The target is a DUF1330 domain-containing protein from Actinomycetes.

Target sequence: MSKGYVIFTEKISDSDALAAYSAAAVPSVIAAGGTAIIAGPPHLVAEGNWHGDITVVLEFESVATANAWYTGPDYQAVIAQRHEAATSNVVILEGFTPPTLA

Starting binder sequence: SEEERLLEQAERDLRFFVAMLAFIKEKAEDDGEDPEEIIESAFQAFKKGLEKQFKDFGGEFKEELDRLFDRLYEELQ

Predicted complex (target, then binder):
């Protein structure tokens, strides 16, 4: 089964609000079985433009699980705090499962 | 069990969360602000989230997550 990914690019405007948001959101990520696999500034913007001061990537067991977490009542109850803390782009992606070699 | 699997997964999420708090603490100090209220507020929000998300789990599970967070935060002090 392919993993699901939620990618955030966040331009931070209020660090206090970001801390409060993150604290409120992390338990819901744990409860859904999500794992933060990337969290930080870009190491290098090799080409083009990249939005945000930090990029966060959450990995879930499936795209269905990722979508259920994002649209669920527990995360949605705190989403306004993220909007106050940062201007964000958010995308939900299905992972690619490569063929198994014999 | 589900609780055991969630505990195994939770350490990575908590390490990232605590690292974010350390970053925010440094930024506040560089700006000449006192980070203590920010950190305390974040800690209380985290505890409330644990109670909400895991209300159907045993109290020992929630205590283990709280203890893990405290240990990770101590490591970053």
């Amino acid at each position: 089964m392919s993993k699901g990914y939620v990618i955030f690019t966040e331009k931070i405007s209020d660090s206090d609000a970001l801390a409060a948001y993150s604290a409120a959101a992390v338990p819901s990520v744990i409860a859904a079985g999500g794992t933060a696999i990337i969290a930080g500034p870009p190491h290098l913007v090799a080409e083009g433009n990249w939005h945000g001061d930090i990029t966060v990537v959450l990995e879930f067991e499936s795209v269905a699980t990722a979508n259920a977490w994002y649209t669920g009542p527990d995360y949605q109850a705190v989403i306004a705090q993220r909007h106050e803390a940062a201007t964000s782009n958010v995308v939900i992606l299905e992972g690619f499962t490569p063929p198994t070699l014999a | 069990s589900e609780e055991e699997r969630l505990l195994e997964q939770a350490e990575r999420d908590l390490r990232f969360f605590v690292a974010m708090l350390a970053f925010i603490k440094e930024k506040a100090e560089d700006d000449g602000e006192d980070p203590e209220e920010i950190i305390e507020s974040a800690f209380q929000a985290f505890k409330k989230g644990l109670e909400k998300q895991f209300k159907d789990f045993g109290g020992e599970f929630k205590e283990e997550l709280d203890r893990l967070f405290d240990r990770l935060y101590e490591e970053l002090q």

All structures and outcomes here are computed predictions, and none has been checked by experiment.

Step 1. What does Phe16→Leu + Phe46→Leu + Leu50→Phe do to the starting binder? Phe16, in its first helix, lies against target strand residues Ala36 and Ile37. Phe46 and Leu50, in its second helix, both touch target Pro27.

Result: The mutant comes out ahead in the prediction and becomes the parent, the design on which further mutations are made. Leu16 extends its contacts to target Ile38 and Ala39, Leu46 meets target Ala23 and Val26, and Phe50 covers target Val26, Pro27 and Ile30. The rearranged side chains probably fit this nonpolar surface better, though this step cannot divide the credit.

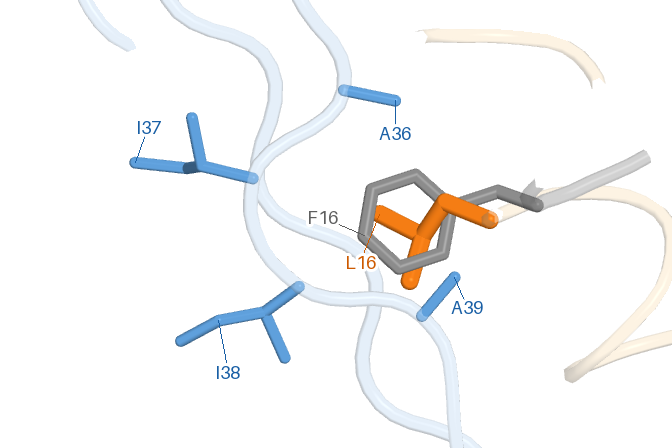
Phe16→Leu beside target Ala36, Ile37, Ile38 and Ala39, with the old side chain gray, the new one orange and target residues blue. Throughout, dashed lines are the polar contacts of just the one model drawn; only those that persist from model to model count as bonds in the text.

Step 2. How does Asp13→Leu + Phe50→Tyr compare with the parent? Asp13, in the first helix, touches target Ile30 and Thr35 and hydrogen-bonds to the backbone of target Ala36. Phe50 covers target Val26, Pro27 and Ile30.

Result: Predicted binding is much weaker. Leu13 touches target Val26, Val29 and Thr35 but cannot make the hydrogen bond, and Tyr50 only grazes target Pro27. Either the lost bond or a hydroxyl added at a nonpolar patch could be responsible.

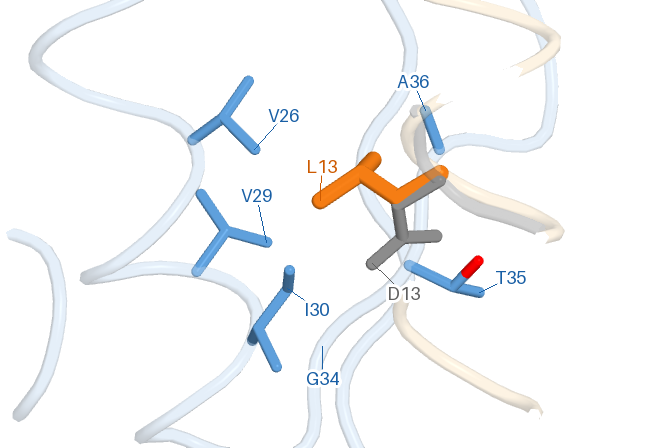
Asp13→Leu with target Val26, Val29, Ile30, Gly34, Thr35 and Ala36.

Step 3. What follows from Leu16→Ala + Phe17→Tyr? Leu16 runs along the target strand from Ala36 to Ala39, while its neighbor Phe17 rests on target helix residues Ser22, Ala23 and Val26.

Result: This pair falls far behind in the prediction. Ala16 reaches only target Ala36, and Tyr17 touches target Val26 and Ala36, leaving Ser22 and Ala23. Both the shortened side chain and the displaced ring plausibly cost nonpolar packing.

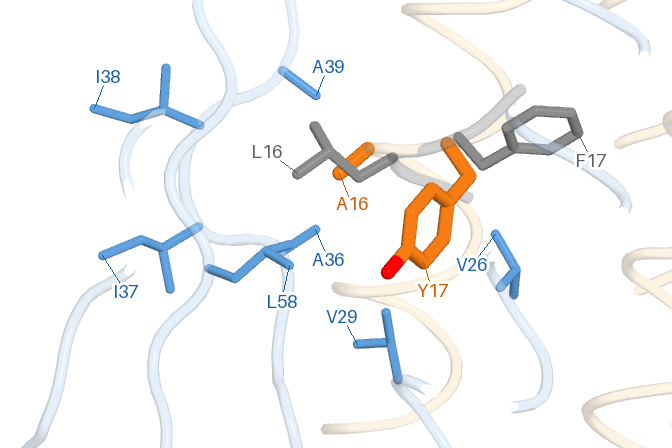
Leu16→Ala + Phe17→Tyr with target Val26, Val29, Ala36, Ile37, Ile38 and Ala39.

Step 4. What happens with Leu46→Phe alone, which restores the starting residue? Leu46 sits against target Ala23 and Val26.

Result: The mutant is predicted to bind much more weakly. Phe46 takes up target Val26, Pro27 and Ile30, while binder Phe50 loses target Val26 and Pro27. The two rings, a helical turn apart, appear to compete for space.

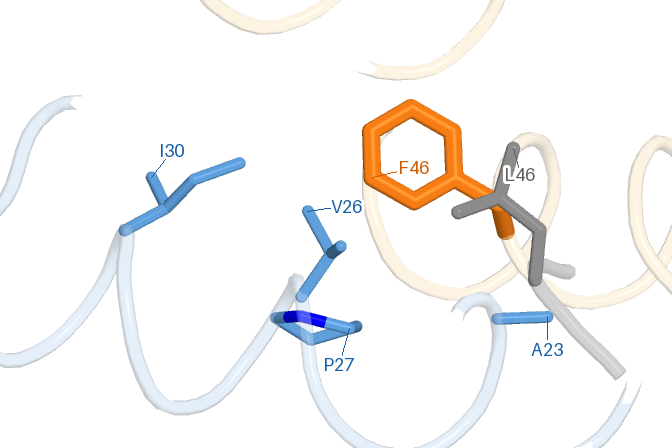
Leu46→Phe with target Ala23, Val26, Pro27 and Ile30.

Step 5. What is the effect of Leu6→Ala? Leu6, early in the first helix, only brushes target Ile30.

Result: Predicted binding weakens sharply. Ala6 has no lasting target contact, and binder Gln9 loses its hydrogen bonds to the backbone of target Gly33 and Gly34. Leucine may help position this end of the helix, since its own light contact hardly explains the loss.

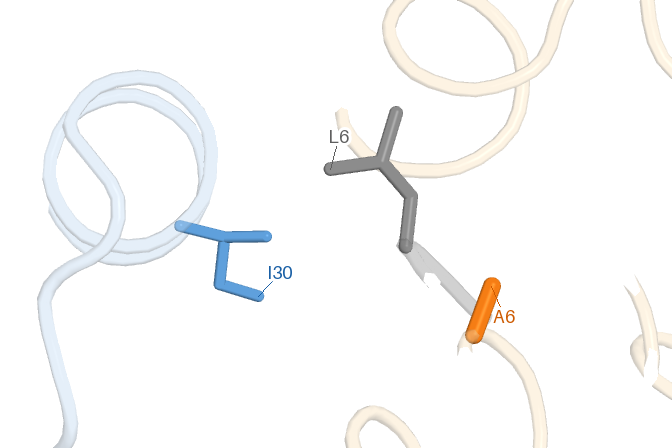
Leu6→Ala with target Ile30.

Step 6. How does Ile38→Val + Ala42→Ile fare? In the binder's second helix, Ile38 touches target Asp16 and Ala42 touches target Ala19.

Result: It comes out far behind in the prediction. Both new residues keep the same partners, so the contacts explain little. A bulky branched residue replacing alanine may hold the helices apart, but the two mutations are not separated here.

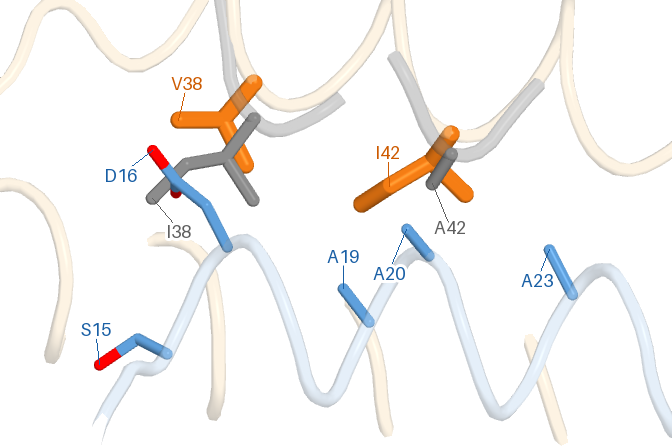
Ile38→Val + Ala42→Ile with target Ser15, Asp16, Ala19, Ala20 and Ala23.

Step 7. What does Gln9→Leu do? Gln9, in the first helix, lies against a target loop and hydrogen-bonds to the backbone of its Gly33 and Gly34.

Result: Predicted binding is stronger, and this mutant becomes the parent. Leu9 gives up the hydrogen bonds but nestles against target Ile30, Gly33, Gly34 and Thr35. Binder Leu6 also settles onto target Ile30. Broader nonpolar packing seems to be worth more here than polar bonds that water could also supply.

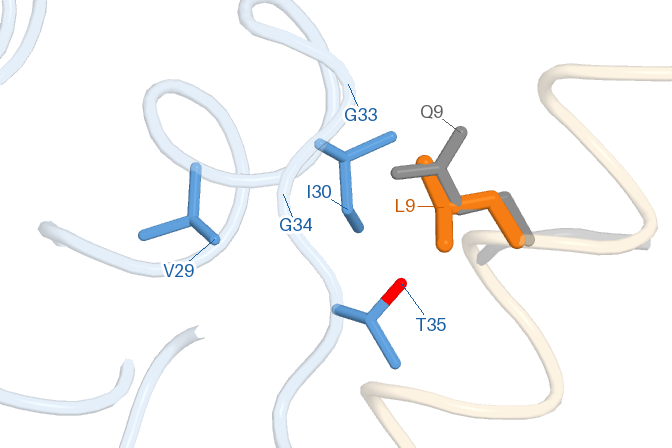
Gln9→Leu with target Val29, Ile30, Gly33, Gly34 and Thr35.

Step 8. How does Leu16→Phe compare on this parent? Leu16 contacts target Ala36, Ile37, Ile38 and Ala39.

Result: The mutant comes out behind in the prediction. Phe16 touches the same residues, but binder Asp13 no longer packs against target Ala36, and binder Ile38 loses target Ser15. The larger, rigid ring may slightly alter how the binder sits.

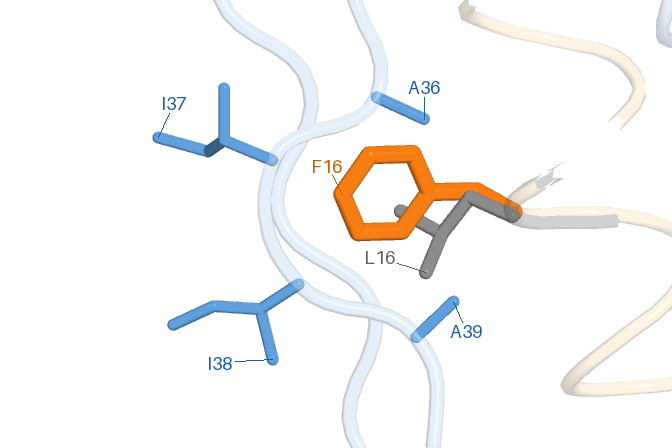
Leu16→Phe with target Ala36, Ile37, Ile38 and Ala39.

Step 9. What comes of Ala19→Val + Lys25→Arg? Both lie in the binder's first helix, and neither is in steady contact with the target.

Result: The pair comes out ahead in the prediction and is carried forward in the new parent. Neither new side chain engages the target, although binder Arg12 gains a hydrogen bond to the backbone of target Ala36. The benefit is presumably indirect and cannot be assigned to either mutation.

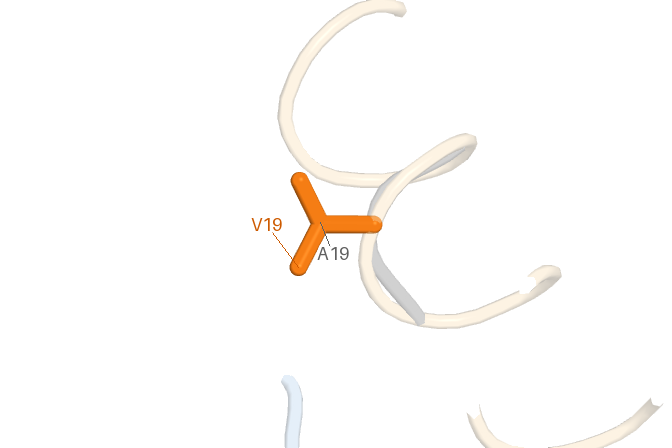
Binder Ala19→Val, with no target residue near enough to draw.

Step 10. What happens when Leu16→Phe + Leu46→Phe are combined? Leu16 lies along target Ala36 to Ala39, and Leu46 against target Ala23 and Val26.

Result: Predicted binding is far weaker. Phe46 keeps the leucine's partners, but Phe16 holds only target Ala36. Binder Leu9 loses target Gly34 and Thr35, and the backbone bond from binder Arg12 disappears. Each mutation was unfavorable alone, and together the rings probably ease the first helix away from the strand.

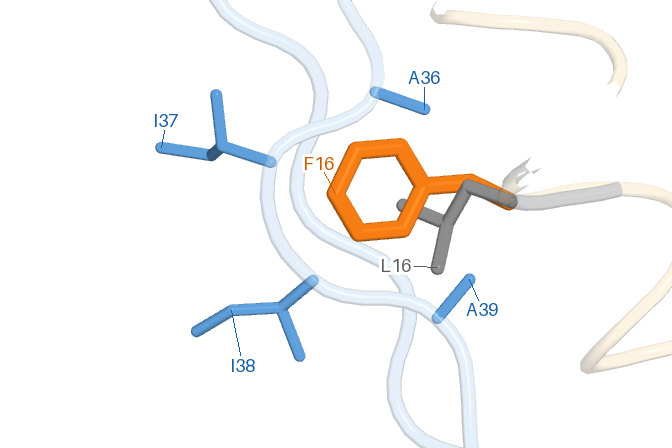
Leu16→Phe beside the target strand from Ala36 to Ala39.

Step 11. How does Asp13→Asn + Leu21→Met + Leu46→Phe fare? Asp13 touches target Ile30, Thr35 and Ala36, bonding to the Ala36 backbone. Leu21, in the first helix, touches target Ala19, and Leu46 touches target Ala23 and Val26.

Result: The prediction puts this mutant far behind. Asn13 bonds to the backbone of both target Gly34 and Ala36, and Met21 and Phe46 keep the old partners, but binder Leu9 loses target Ile30, Gly34 and Thr35. Given step 4, Phe46 is the likeliest cause.

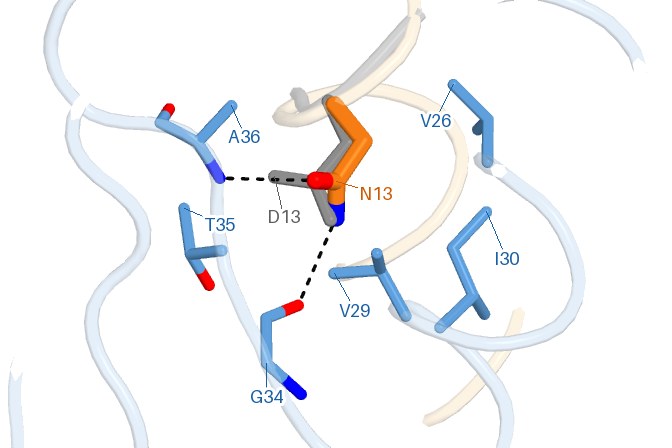
Asp13→Asn with target Ile30, Gly34, Thr35 and Ala36.

Step 12. What does Ile24→Val change? Ile24, in the first helix, contacts target Ser15, Leu18, Ala19 and Ile54.

Result: Predicted binding is about the same, and the parent is kept. The shorter Val24 retains only target Ser15, which suggests that the other contacts contribute little.

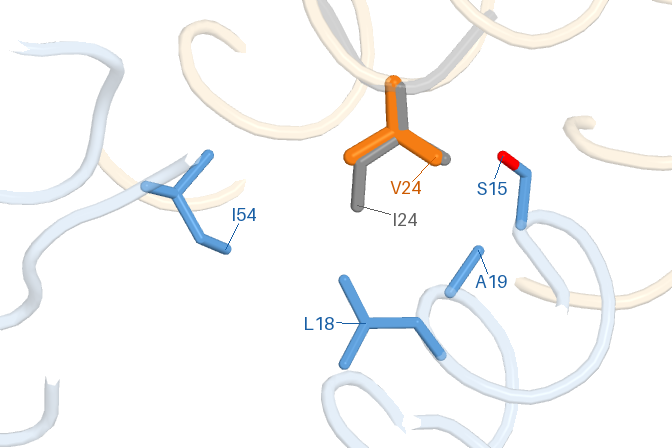
Ile24→Val with target Ser15, Leu18, Ala19 and Ile54.

Step 13. What is the effect of Asp13→Asn + Leu16→Phe + Phe50→Val? Asp13 bonds to the backbone of target Ala36, Leu16 follows the same strand, and Phe50 covers target Val26, Pro27 and Ile30.

Result: Binding is predicted to be much weaker. Asn13 adds its bond to target Gly34, but Phe16 reaches only target Ala36 and Ile37, and Val50 only target Pro27. Valine is probably too small to replace the ring, adding to the cost already seen for Phe16.

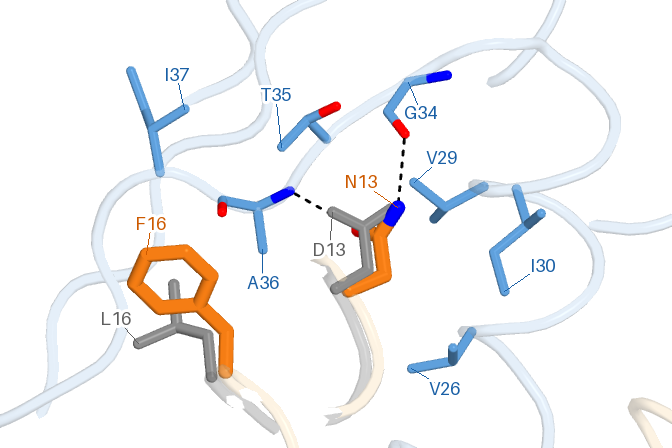
Asp13→Asn + Leu16→Phe with target Ile30, Gly34, Thr35, Ala36 and Ile37.

Step 14. How does Asp13→Asn + Gln53→Val compare? Asp13 bonds to the backbone of target Ala36. Gln53, in the second helix, touches target Pro27 and Ala31 and hydrogen-bonds to target Asp74.

Result: The mutant comes out roughly level in the prediction, so the parent stays. Asn13 bonds to target Gly34 and Ala36. Val53 touches target Pro27 and Asp74 without a hydrogen bond, and binder Phe54 gains target Pro27 and Ile30. Both mutations seem tolerable, although opposing effects could be cancelling.

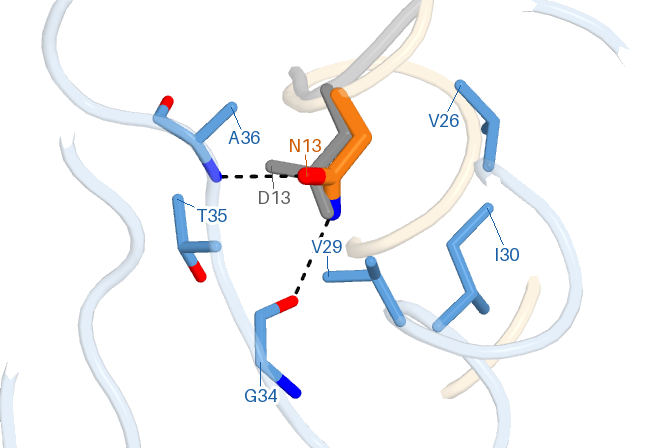
Asp13→Asn among target Val26, Val29, Ile30, Gly34, Thr35 and Ala36.

Step 15. What follows from Leu21→Met + Ser41→Lys + Leu46→Phe? Leu21 touches target Ala19, Ser41 in the second helix skims target Asp16 and Ala20, and Leu46 rests on target Ala23 and Val26.

Result: Predicted binding drops steeply. Lys41 forms a salt bridge with target Asp16, and Met21 and Phe46 keep the old partners, but binder Leu9 loses most of its contacts. Phe46 is again the main suspect, and whatever the salt bridge offers does not offset the loss.

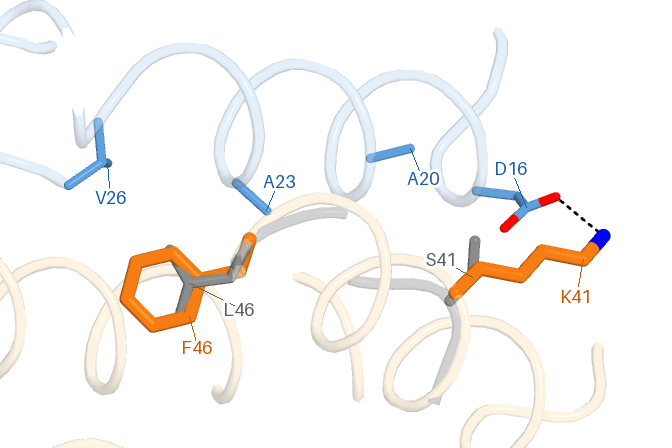
Ser41→Lys + Leu46→Phe with target Asp16, Ala20, Ala23 and Val26.

Step 16. What does Ala42→Val do alone? Ala42 faces Ala19 on the target helix.

Result: This mutant trails far behind in the prediction. Val42 still touches target Ala19, but binder Leu21 loses that residue, binder Lys27 loses target Asp53, and binder Ile38 loses target Ser15. As with isoleucine in step 6, the branched side chain probably acts as a wedge where there is room for little more than a methyl group.

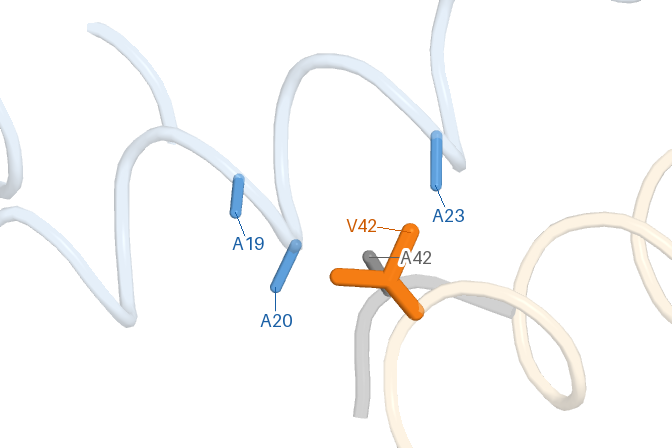
Ala42→Val with target Ala19, Ala20 and Ala23.

Step 17. How does Asp13→Asn + Phe23→Ile fare? Asp13 bonds to the backbone of target Ala36, while Phe23, farther along the first helix, lies against target Pro41 and Ile54.

Result: Predicted binding is much weaker than the parent's. Asn13 again bonds to target Gly34 and Ala36, while Ile23 keeps target Pro41 but loses Ile54. Since Asn13 was tolerated in step 14, removing the ring is the more likely cause.

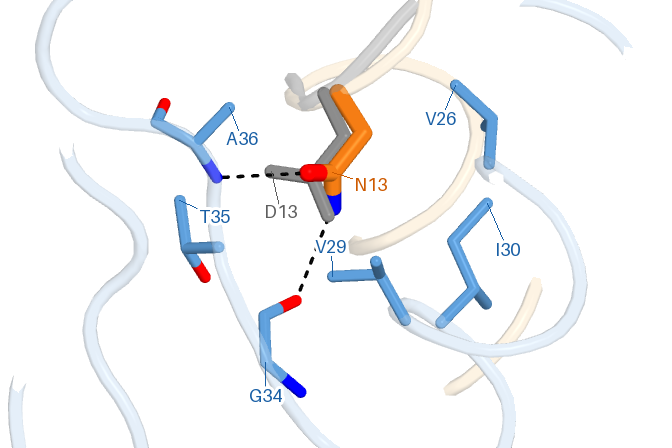
Asp13→Asn near target Ile30, Gly34, Thr35 and Ala36.

Step 18. What happens with Phe23→Ile + Gln53→Val? Phe23 spans target Pro41 and Ile54, and Gln53 touches target Pro27 and Ala31 while bonding to target Asp74.

Result: The pair lands far behind in the prediction. Ile23 again misses target Ile54, and Val53 makes the same contacts as in step 14. Two large losses now share Ile23, while its partner mutations were neutral together, which suggests that this site needs the reach of phenylalanine.

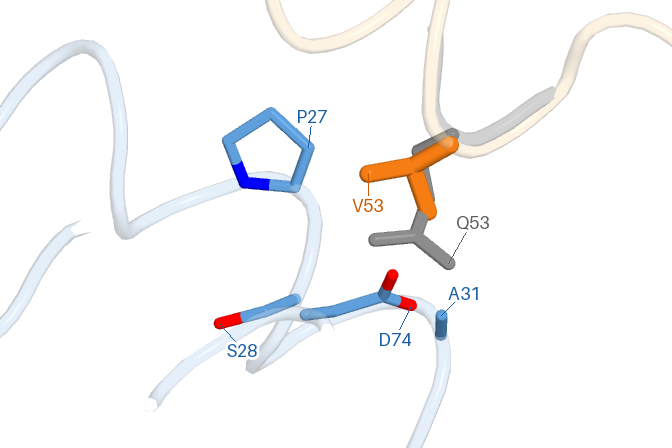
Gln53→Val with target Pro27, Ser28, Ala31 and Asp74.

Step 19. What does Asp13→Asn + Leu21→Met + Ala45→Pro do? Asp13 bonds to the backbone of target Ala36, Leu21 touches target Ala19, and Ala45, in the second helix, touches target Ala20.

Result: Predicted binding is weaker. Asn13 makes its extra backbone bond, Met21 stays on target Ala19, and Pro45 touches target Ala20 and Ala24, but binder Leu9 loses most of its contacts. Proline lacks the backbone hydrogen a helix uses for bonding and may distort this one, though its effect is not isolated.

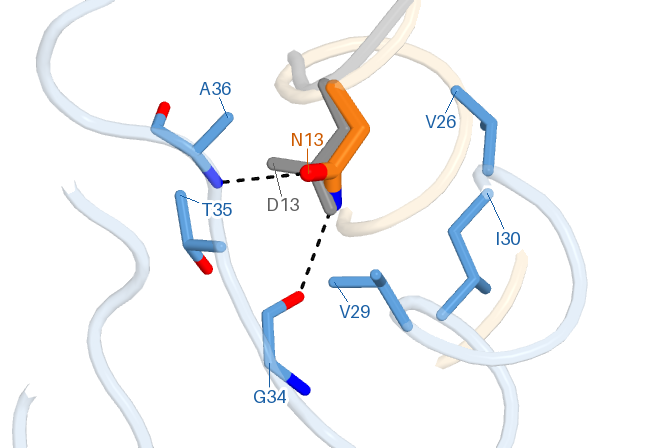
Asp13→Asn beside target Val29, Ile30, Gly34, Thr35 and Ala36.

The best design overall is the parent produced in step 9, carrying Gln9→Leu + Phe16→Leu + Ala19→Val + Lys25→Arg + Phe46→Leu + Leu50→Phe. It comes out far ahead of the starting binder in the prediction, and its interface is modelled with confidence.

Final binder sequence: SEEERLLELAERDLRLFVVMLAFIREKAEDDGEDPEEIIESAFQALKKGFEKQFKDFGGEFKEELDRLFDRLYEELQ

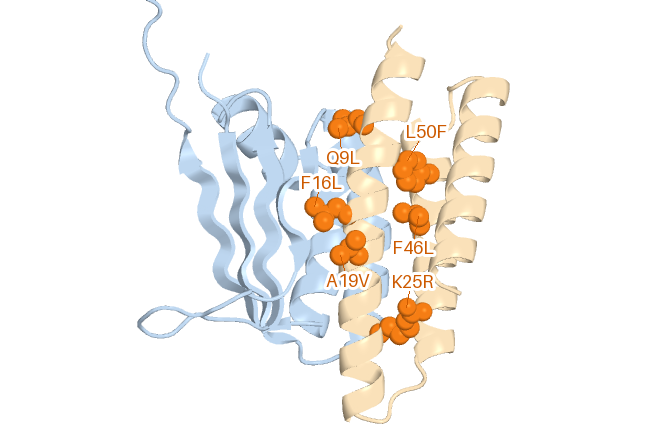
The final complex, with the target pale blue, the binder pale orange and side chains that differ from the start shown as orange spheres.

Against this target, the predictions favor a largely nonpolar face with closely matched side-chain sizes. On the binder's first helix, they favor leucines at 6 and 9 around target Ile30 and the adjoining glycine loop, and leucine at 16 along target Ala36 to Ala39. Position 13 appears to suit aspartate or asparagine, which can bond to the backbone of target Ala36. Phenylalanine seems preferred at 17, on the target helix, and at 23, across target Pro41 and Ile54, although neither position was changed alone. On the second helix, the predictions favor alanine at 42 opposite target Ala19, leucine at 46 on target Ala23 and Val26, and phenylalanine at 50 over target Val26, Pro27 and Ile30. Binder positions 24 and 53 look more forgiving.

The predictions argue against phenylalanine at binder positions 16 and 46, branched residues at 42 and alanine at 6. On evidence from combined mutations only, they also disfavor leucine at 13, alanine at 16, tyrosine at 17, isoleucine at 23, proline at 45, and tyrosine or valine at 50. An added hydrogen bond or salt bridge does not make up for poorer packing in any of these models.